# A minibinder against a Blastocatellia WYL domain-containing protein

The target was a WYL domain-containing protein from Blastocatellia, possibly a single domain of it.

Target sequence: MNQRDRIREILATYQKHAWQLRRVLLVPETRAEVVTKDELTFEGARIEDANVDALWFSRPSHGKREAWELRLIAETPYALFEMFEADEPEEAREDVRQELEARMSEFTTKKRP

The starting minibinder, 63 residues long: SREELERIAIALTEMTARIVQMLLDLIEKYKGDEDEVRNLKALIKIHIELFKATLGRFIAAMQ

The two are predicted to dock like this:
Amino acid sequence: MNQRDRIREILATYQKHAWQLRRVLLVPETRAEVVTKDELTFEGARIEDANVDALWFSRPSHGKREAWELRLIAETPYALFEMFEADEPEEAREDVRQELEARMSEFTTKKRP
Amino acid sequence: SREELERIAIALTEMTARIVQMLLDLIEKYKGDEDEVRNLKALIKIHIELFKATLGRFIAAMQ
Repeated sequence: MNQRDRIREILATYQKHAWQLRRVLLVPETRAEVVTKDELTFEGARIEDANVDALWFSRPSHGKREAWELRLIAETPYALFEMFEADEPEEAREDVRQELEARMSEFTTKKRP
Repeated sequence: SREELERIAIALTEMTARIVQMLLDLIEKYKGDEDEVRNLKALIKIHIELFKATLGRFIAAMQ
């Protein structure tokens, strides 16, 4: 199964359960493969160059509480979840999201064959 | 090779179980908040659904 098919499967599953795609992290090689002649997409989400292939999802909640999940685009499922409480400012939330991205990148490096 | 597929299937199971356990712990933390519990249960369903799809492909590949 290629990365495009994995992305399509993951997106469909999360969206079926009302999780919103927020960011798409792609290594340059994957970005070239996925973005070639296929125009479909990542509407409403930012695509970012990264050192790991992953998807950020969020879930609407009451007040300013937000759940975010970073999901690895790989055959082996890996995900990192964070609940941001209503009193957390956006700068603090972004710091945590950057930490989770680094953690996922480190995990993929350690699992290299 | 079959050995590589078996190792991946074991890792798939272990990783999925770890994620689900984390979400079950969060459900206990947020018990009494029916909307939050419902959404966490939906996330468990997401992970199980993706696990079953991936495991099914590995089982087919080992035949």

The site on the target combined a helical stretch (E9 to H17), strands carrying R59, S61, E69, R71, Y78, F81 and M83, and loop residues including W19, E75 and P77. The binder laid two helices across it. All structures and binding outcomes here are predictions, with no experimental measurements behind them. Each mutant was made from, and compared with, the best design at that point, called the parent sequence.

## The target's E75–A79 segment and N-terminus

M15W seemed inconsequential for predicted binding. On binder helix 1, methionine had rested against target P77 and Y78. Tryptophan kept Y78 and exchanged P77 for F107, apparently an even trade, and was not retained.

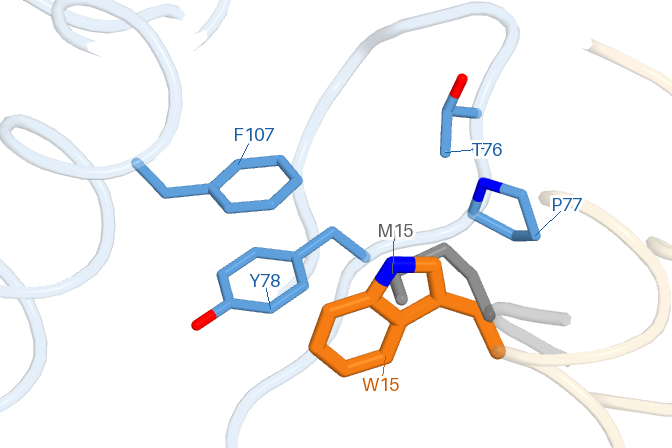
M15W beside target T76, P77, Y78 and F107, with the old side chain gray, the new one orange and target residues blue. Only one of the repeated predictions is pictured each time, with dashes for its possible hydrogen bonds; the text goes by what most predictions agree on, which may be fewer bonds.

Predicted affinity for the F58I mutant went up. The phenylalanine, late in helix 2, had leaned on target E75, whereas isoleucine made no lasting target contact. Removing a bulky ring from beside a carboxylate may have helped, though no new contact explained the gain. F58I entered the parent sequence.

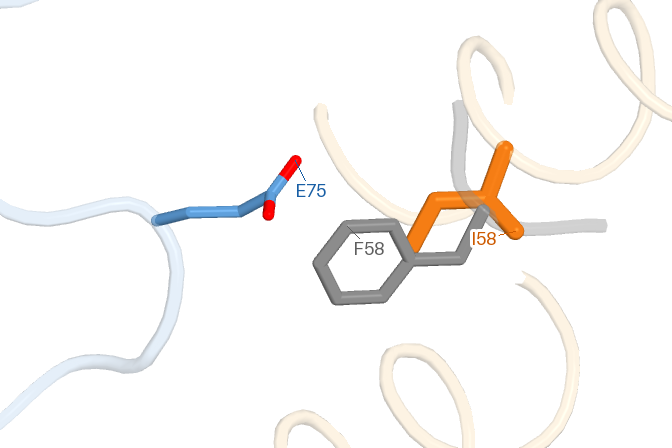
F58I beside target E75.

The R57I mutant was predicted to bind less tightly than the parent sequence. Both side chains reached target M1 from helix 2, but only arginine formed a salt bridge with target E9. Losing that charge pair was the likely cost.

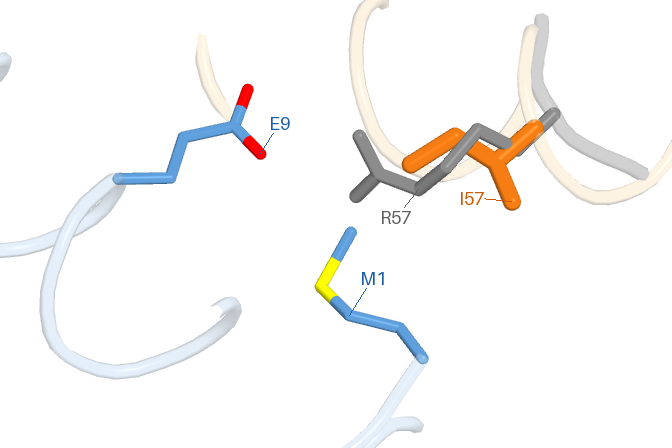
R57I with target M1 and E9.

For I19V, the computed call was weakened binding. This helix 1 position went from touching target P77 and Y78 to touching Y78 and A79. Binder M15 also lost P77, while binder L50 gained target R71. Valine is one carbon smaller and probably covered the proline less well.

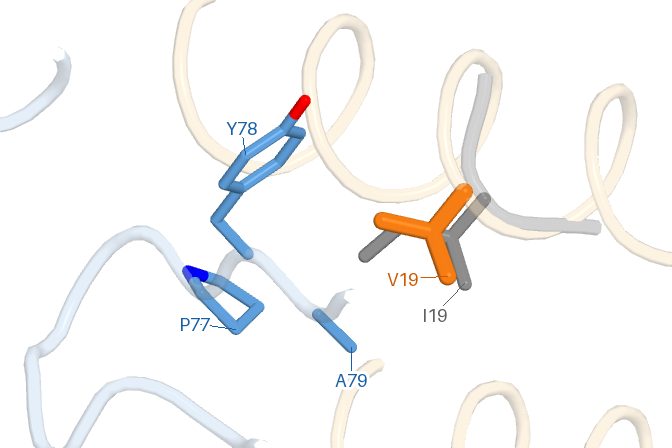
I19V with target P77, Y78 and A79.

## Around target W19

As far as modelled binding went, I46F was neutral. In the middle of helix 2, isoleucine had nestled against target T13, Y14, H17 and W19, and phenylalanine kept all but T13. The binder shifted, gaining helix 1 contacts with target A79, losing helix 2 contacts with target R59, F81 and M83, and bringing its E4 near the like-charged target E75. Gains and losses may have cancelled, and I46 stayed.

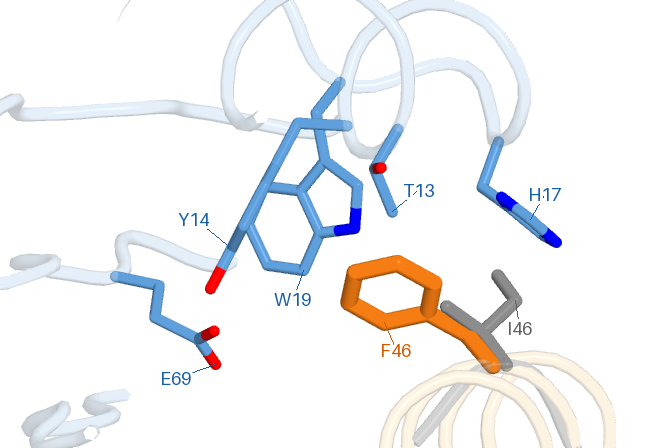
I46F with target T13, Y14, H17 and W19, the old binder overlaid on the new pose.

L43F was flagged for a large predicted affinity loss. The helix 2 leucine had sat among target W19, E69 and F81. Phenylalanine kept W19 but otherwise met target R59, S61, A67 and M83. The binder moved, and its L26 also came away from F81. The ring was probably too bulky for the space that leucine filled.

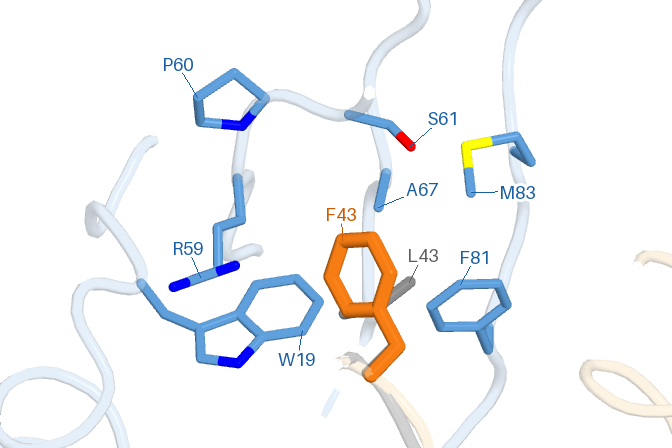
L43F with target W19, R59, S61, A67, F81 and M83, the old binder overlaid on the new pose.

Placed in the parent sequence, I46Q seemed strongly unfavorable to predicted binding. Glutamine still touched target H17 and hydrogen-bonded to W19, but it lost T13 and Y14, and the binder changed position. One hydrogen bond apparently could not repay the cost of putting a polar amide where a hydrocarbon had been.

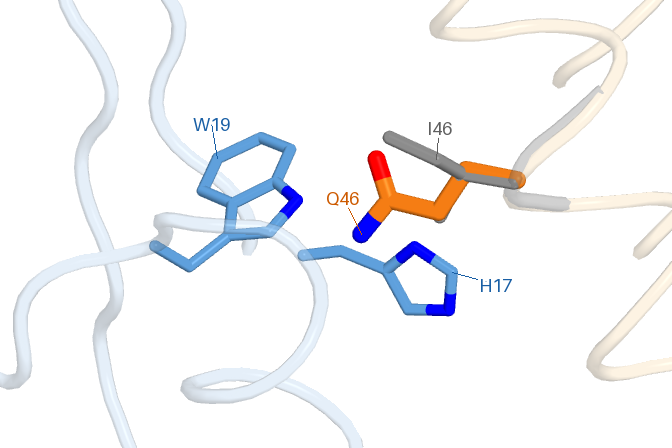
I46Q with target H17 and W19, the old binder overlaid on the new pose.

## The strand surface at target M83

Predicted affinity for the Y30L mutant stayed about the same. Either side chain met target M83 from the end of helix 1, suggesting that this contact needed no aromatic ring. Binder N39 gained a hydrogen bond to target S61 without evident benefit, and Y30 remained.

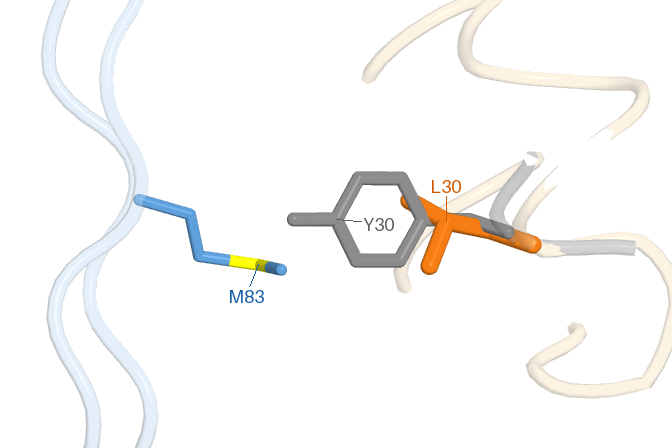
Y30L beside target M83.

Taken alone, E36A was expected to tighten binding relative to the parent sequence. Early in helix 2, glutamate had lain against target M83, while alanine only grazed M83 and R65. The glutamate's salt bridge to target R65 and hydrogen bond to target S61, seen in the starting design, were already absent in the parent sequence. Alanine may therefore have removed a poorly paired charge, and it also favors a helix. E36A was carried forward with F58I.

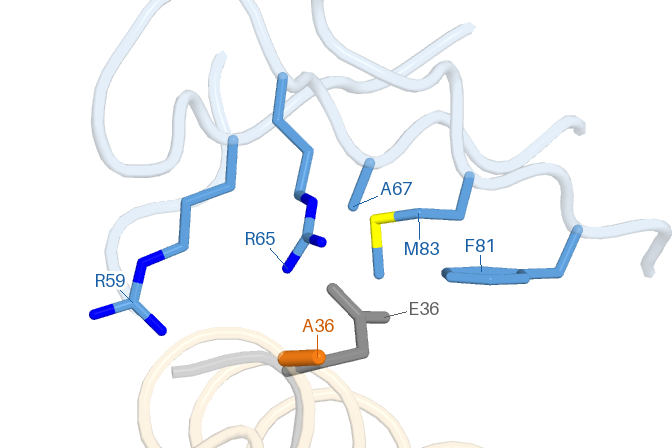
E36A with target R59, R65, A67, F81 and M83.

## The target helix and the E75–P77 loop

The computed call on L50S was greatly weakened binding. From helix 2, leucine had covered target E9, I10 and T13. Serine scarcely reached T13 and R71, and binder H47 lost its hydrogen bond to target R71. The small polar side chain probably left a gap against the target helix.

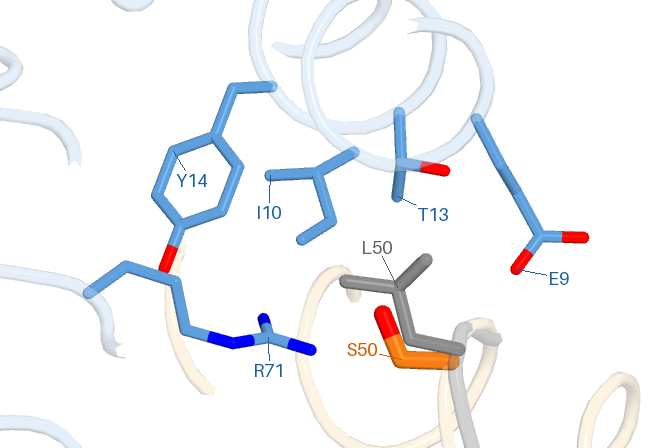
L50S with target E9, I10, T13, Y14 and R71.

For predicted binding, M15G was neutral. In this parent sequence, the methionine spanned target T76, P77, Y78 and F107, whereas glycine merely brushed P77. The contacts did not explain this tolerance, but together with M15W it suggested that the side chain contributed little on balance. M15 stayed.

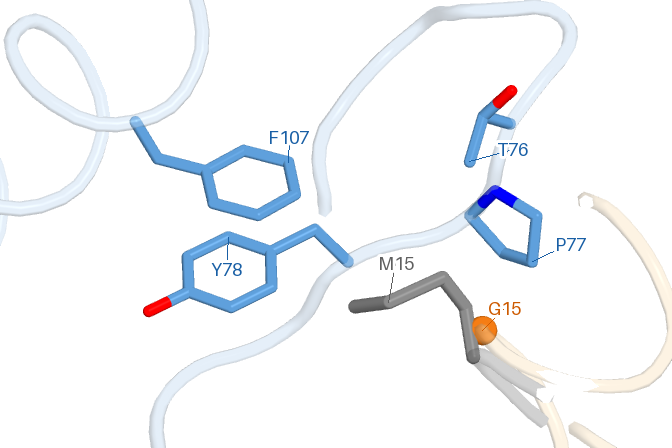
M15G with target T76, P77, Y78 and F107.

I46L drew a flag for a large loss of predicted affinity. The mutant could not be placed reliably on the target, so there were no new contacts to compare with isoleucine's hold on target T13, Y14, H17 and W19. Since leucine differs only in branching and phenylalanine had been tolerated, shape appeared to matter as well as hydrophobicity.

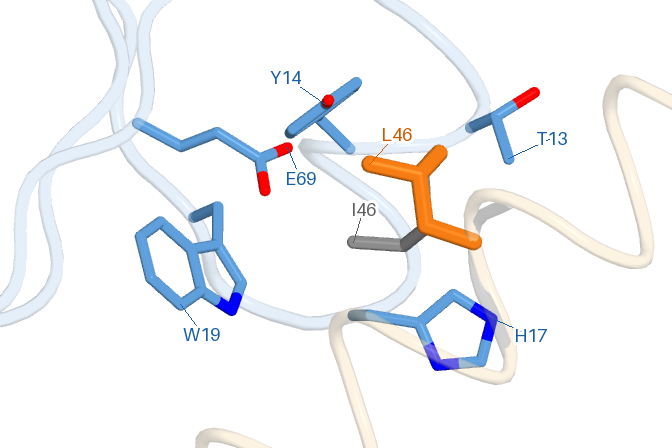
I46L with target T13, Y14, H17 and W19, the mutant overlaid on the earlier design's pose.

I8K seemed to make no difference to modelled binding and was not kept. Early in helix 1, lysine replaced isoleucine's packing against target E75 with a salt bridge. Such pairs often gain little where water competes for both charges, which may have applied here.

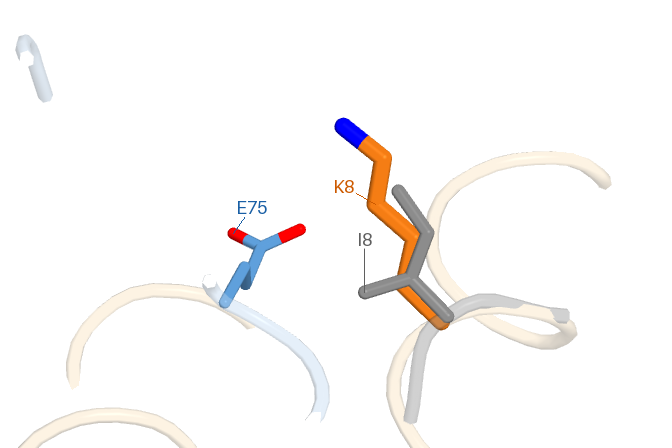
I8K beside target E75.

## Helix 2 near target R59 and R71

Predicted affinity for the R38L mutant held level, and R38 remained. Both side chains only skimmed target R59, so the position was probably too peripheral for its charge to matter.

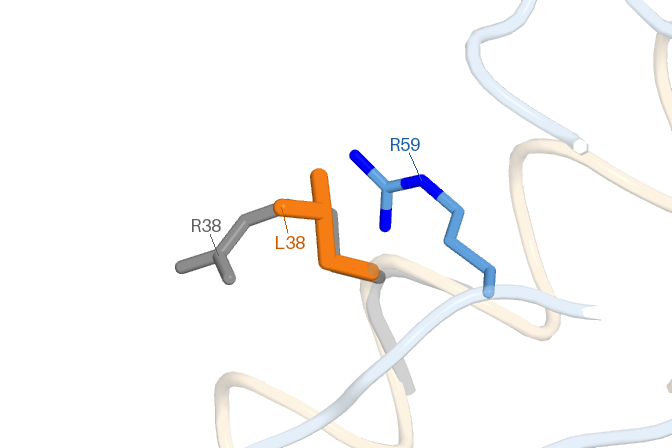
R38L beside target R59.

On its own, L50H was predicted to make binding much weaker than in the parent sequence. Histidine gave up leucine's contacts with target E9, I10 and T13 and hardly met R71. Binder H47 lost both its packing and its hydrogen bond with target R71, and binder M15 lost target P77. As with serine, a polar replacement seemed unable to fill leucine's place or support the neighboring H47.

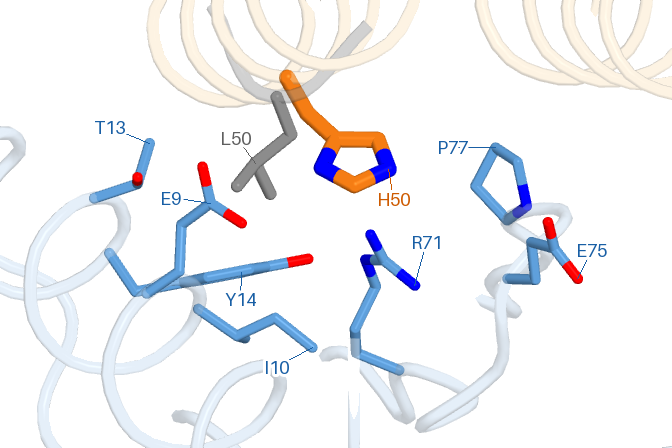
L50H with target E9, I10, T13, R71 and P77.

For N39I, the computed call was unchanged binding. Asparagine had rested on target R59 and hydrogen-bonded to R59 and S61, while isoleucine lay against target W19 and S61. Nonpolar contact plausibly made up for the lost hydrogen bonds, and the parent sequence kept N39.

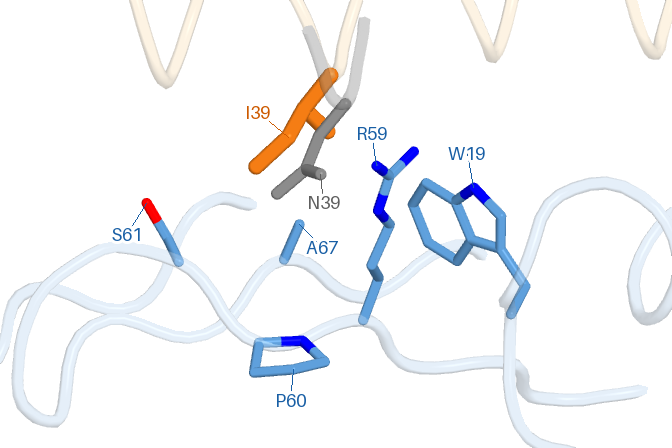
N39I with target W19, R59 and S61.

## The whole interface

The best design carried F58I and E36A: SREELERIAIALTEMTARIVQMLLDLIEKYKGDEDAVRNLKALIKIHIELFKATLGRIIAAMQ

Its predicted binding was far better than that of the starting design, and its interface was modelled with confidence.

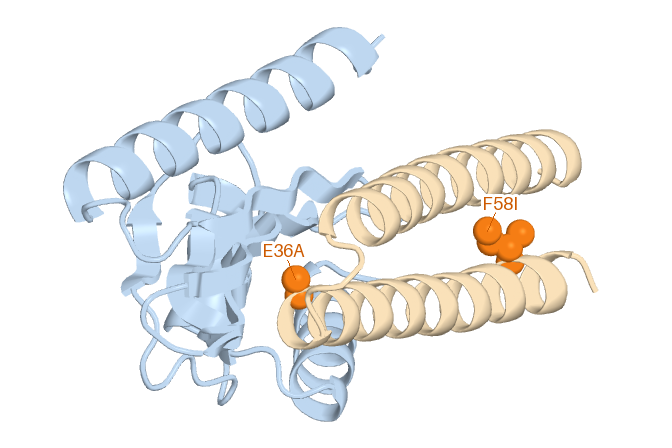
The final complex, with the target pale blue, the binder pale orange and the side chains from E36A and F58I as orange spheres.

The predictions favored a closely fitted hydrophobic stripe on binder helix 2: L43 among target W19, E69 and F81, I46 against target T13, Y14, H17 and W19, and L50 over target E9, I10 and T13. They also favored isoleucine over valine at binder position 19, beside target P77 and Y78, and arginine at 57 to pair with target E9. Binder H47 hydrogen-bonded to target E69 and R71, although no mutant tested it directly.

At the binder's edges, alanine was preferred to glutamate at 36 and isoleucine to phenylalanine at 58, even though each made less contact. Positions 8, 15, 30, 38 and 39 tolerated the mutations tried. The predictions weighed most heavily against a bulky phenylalanine at 43, polar side chains at 46 or 50, and the seemingly conservative leucine at 46.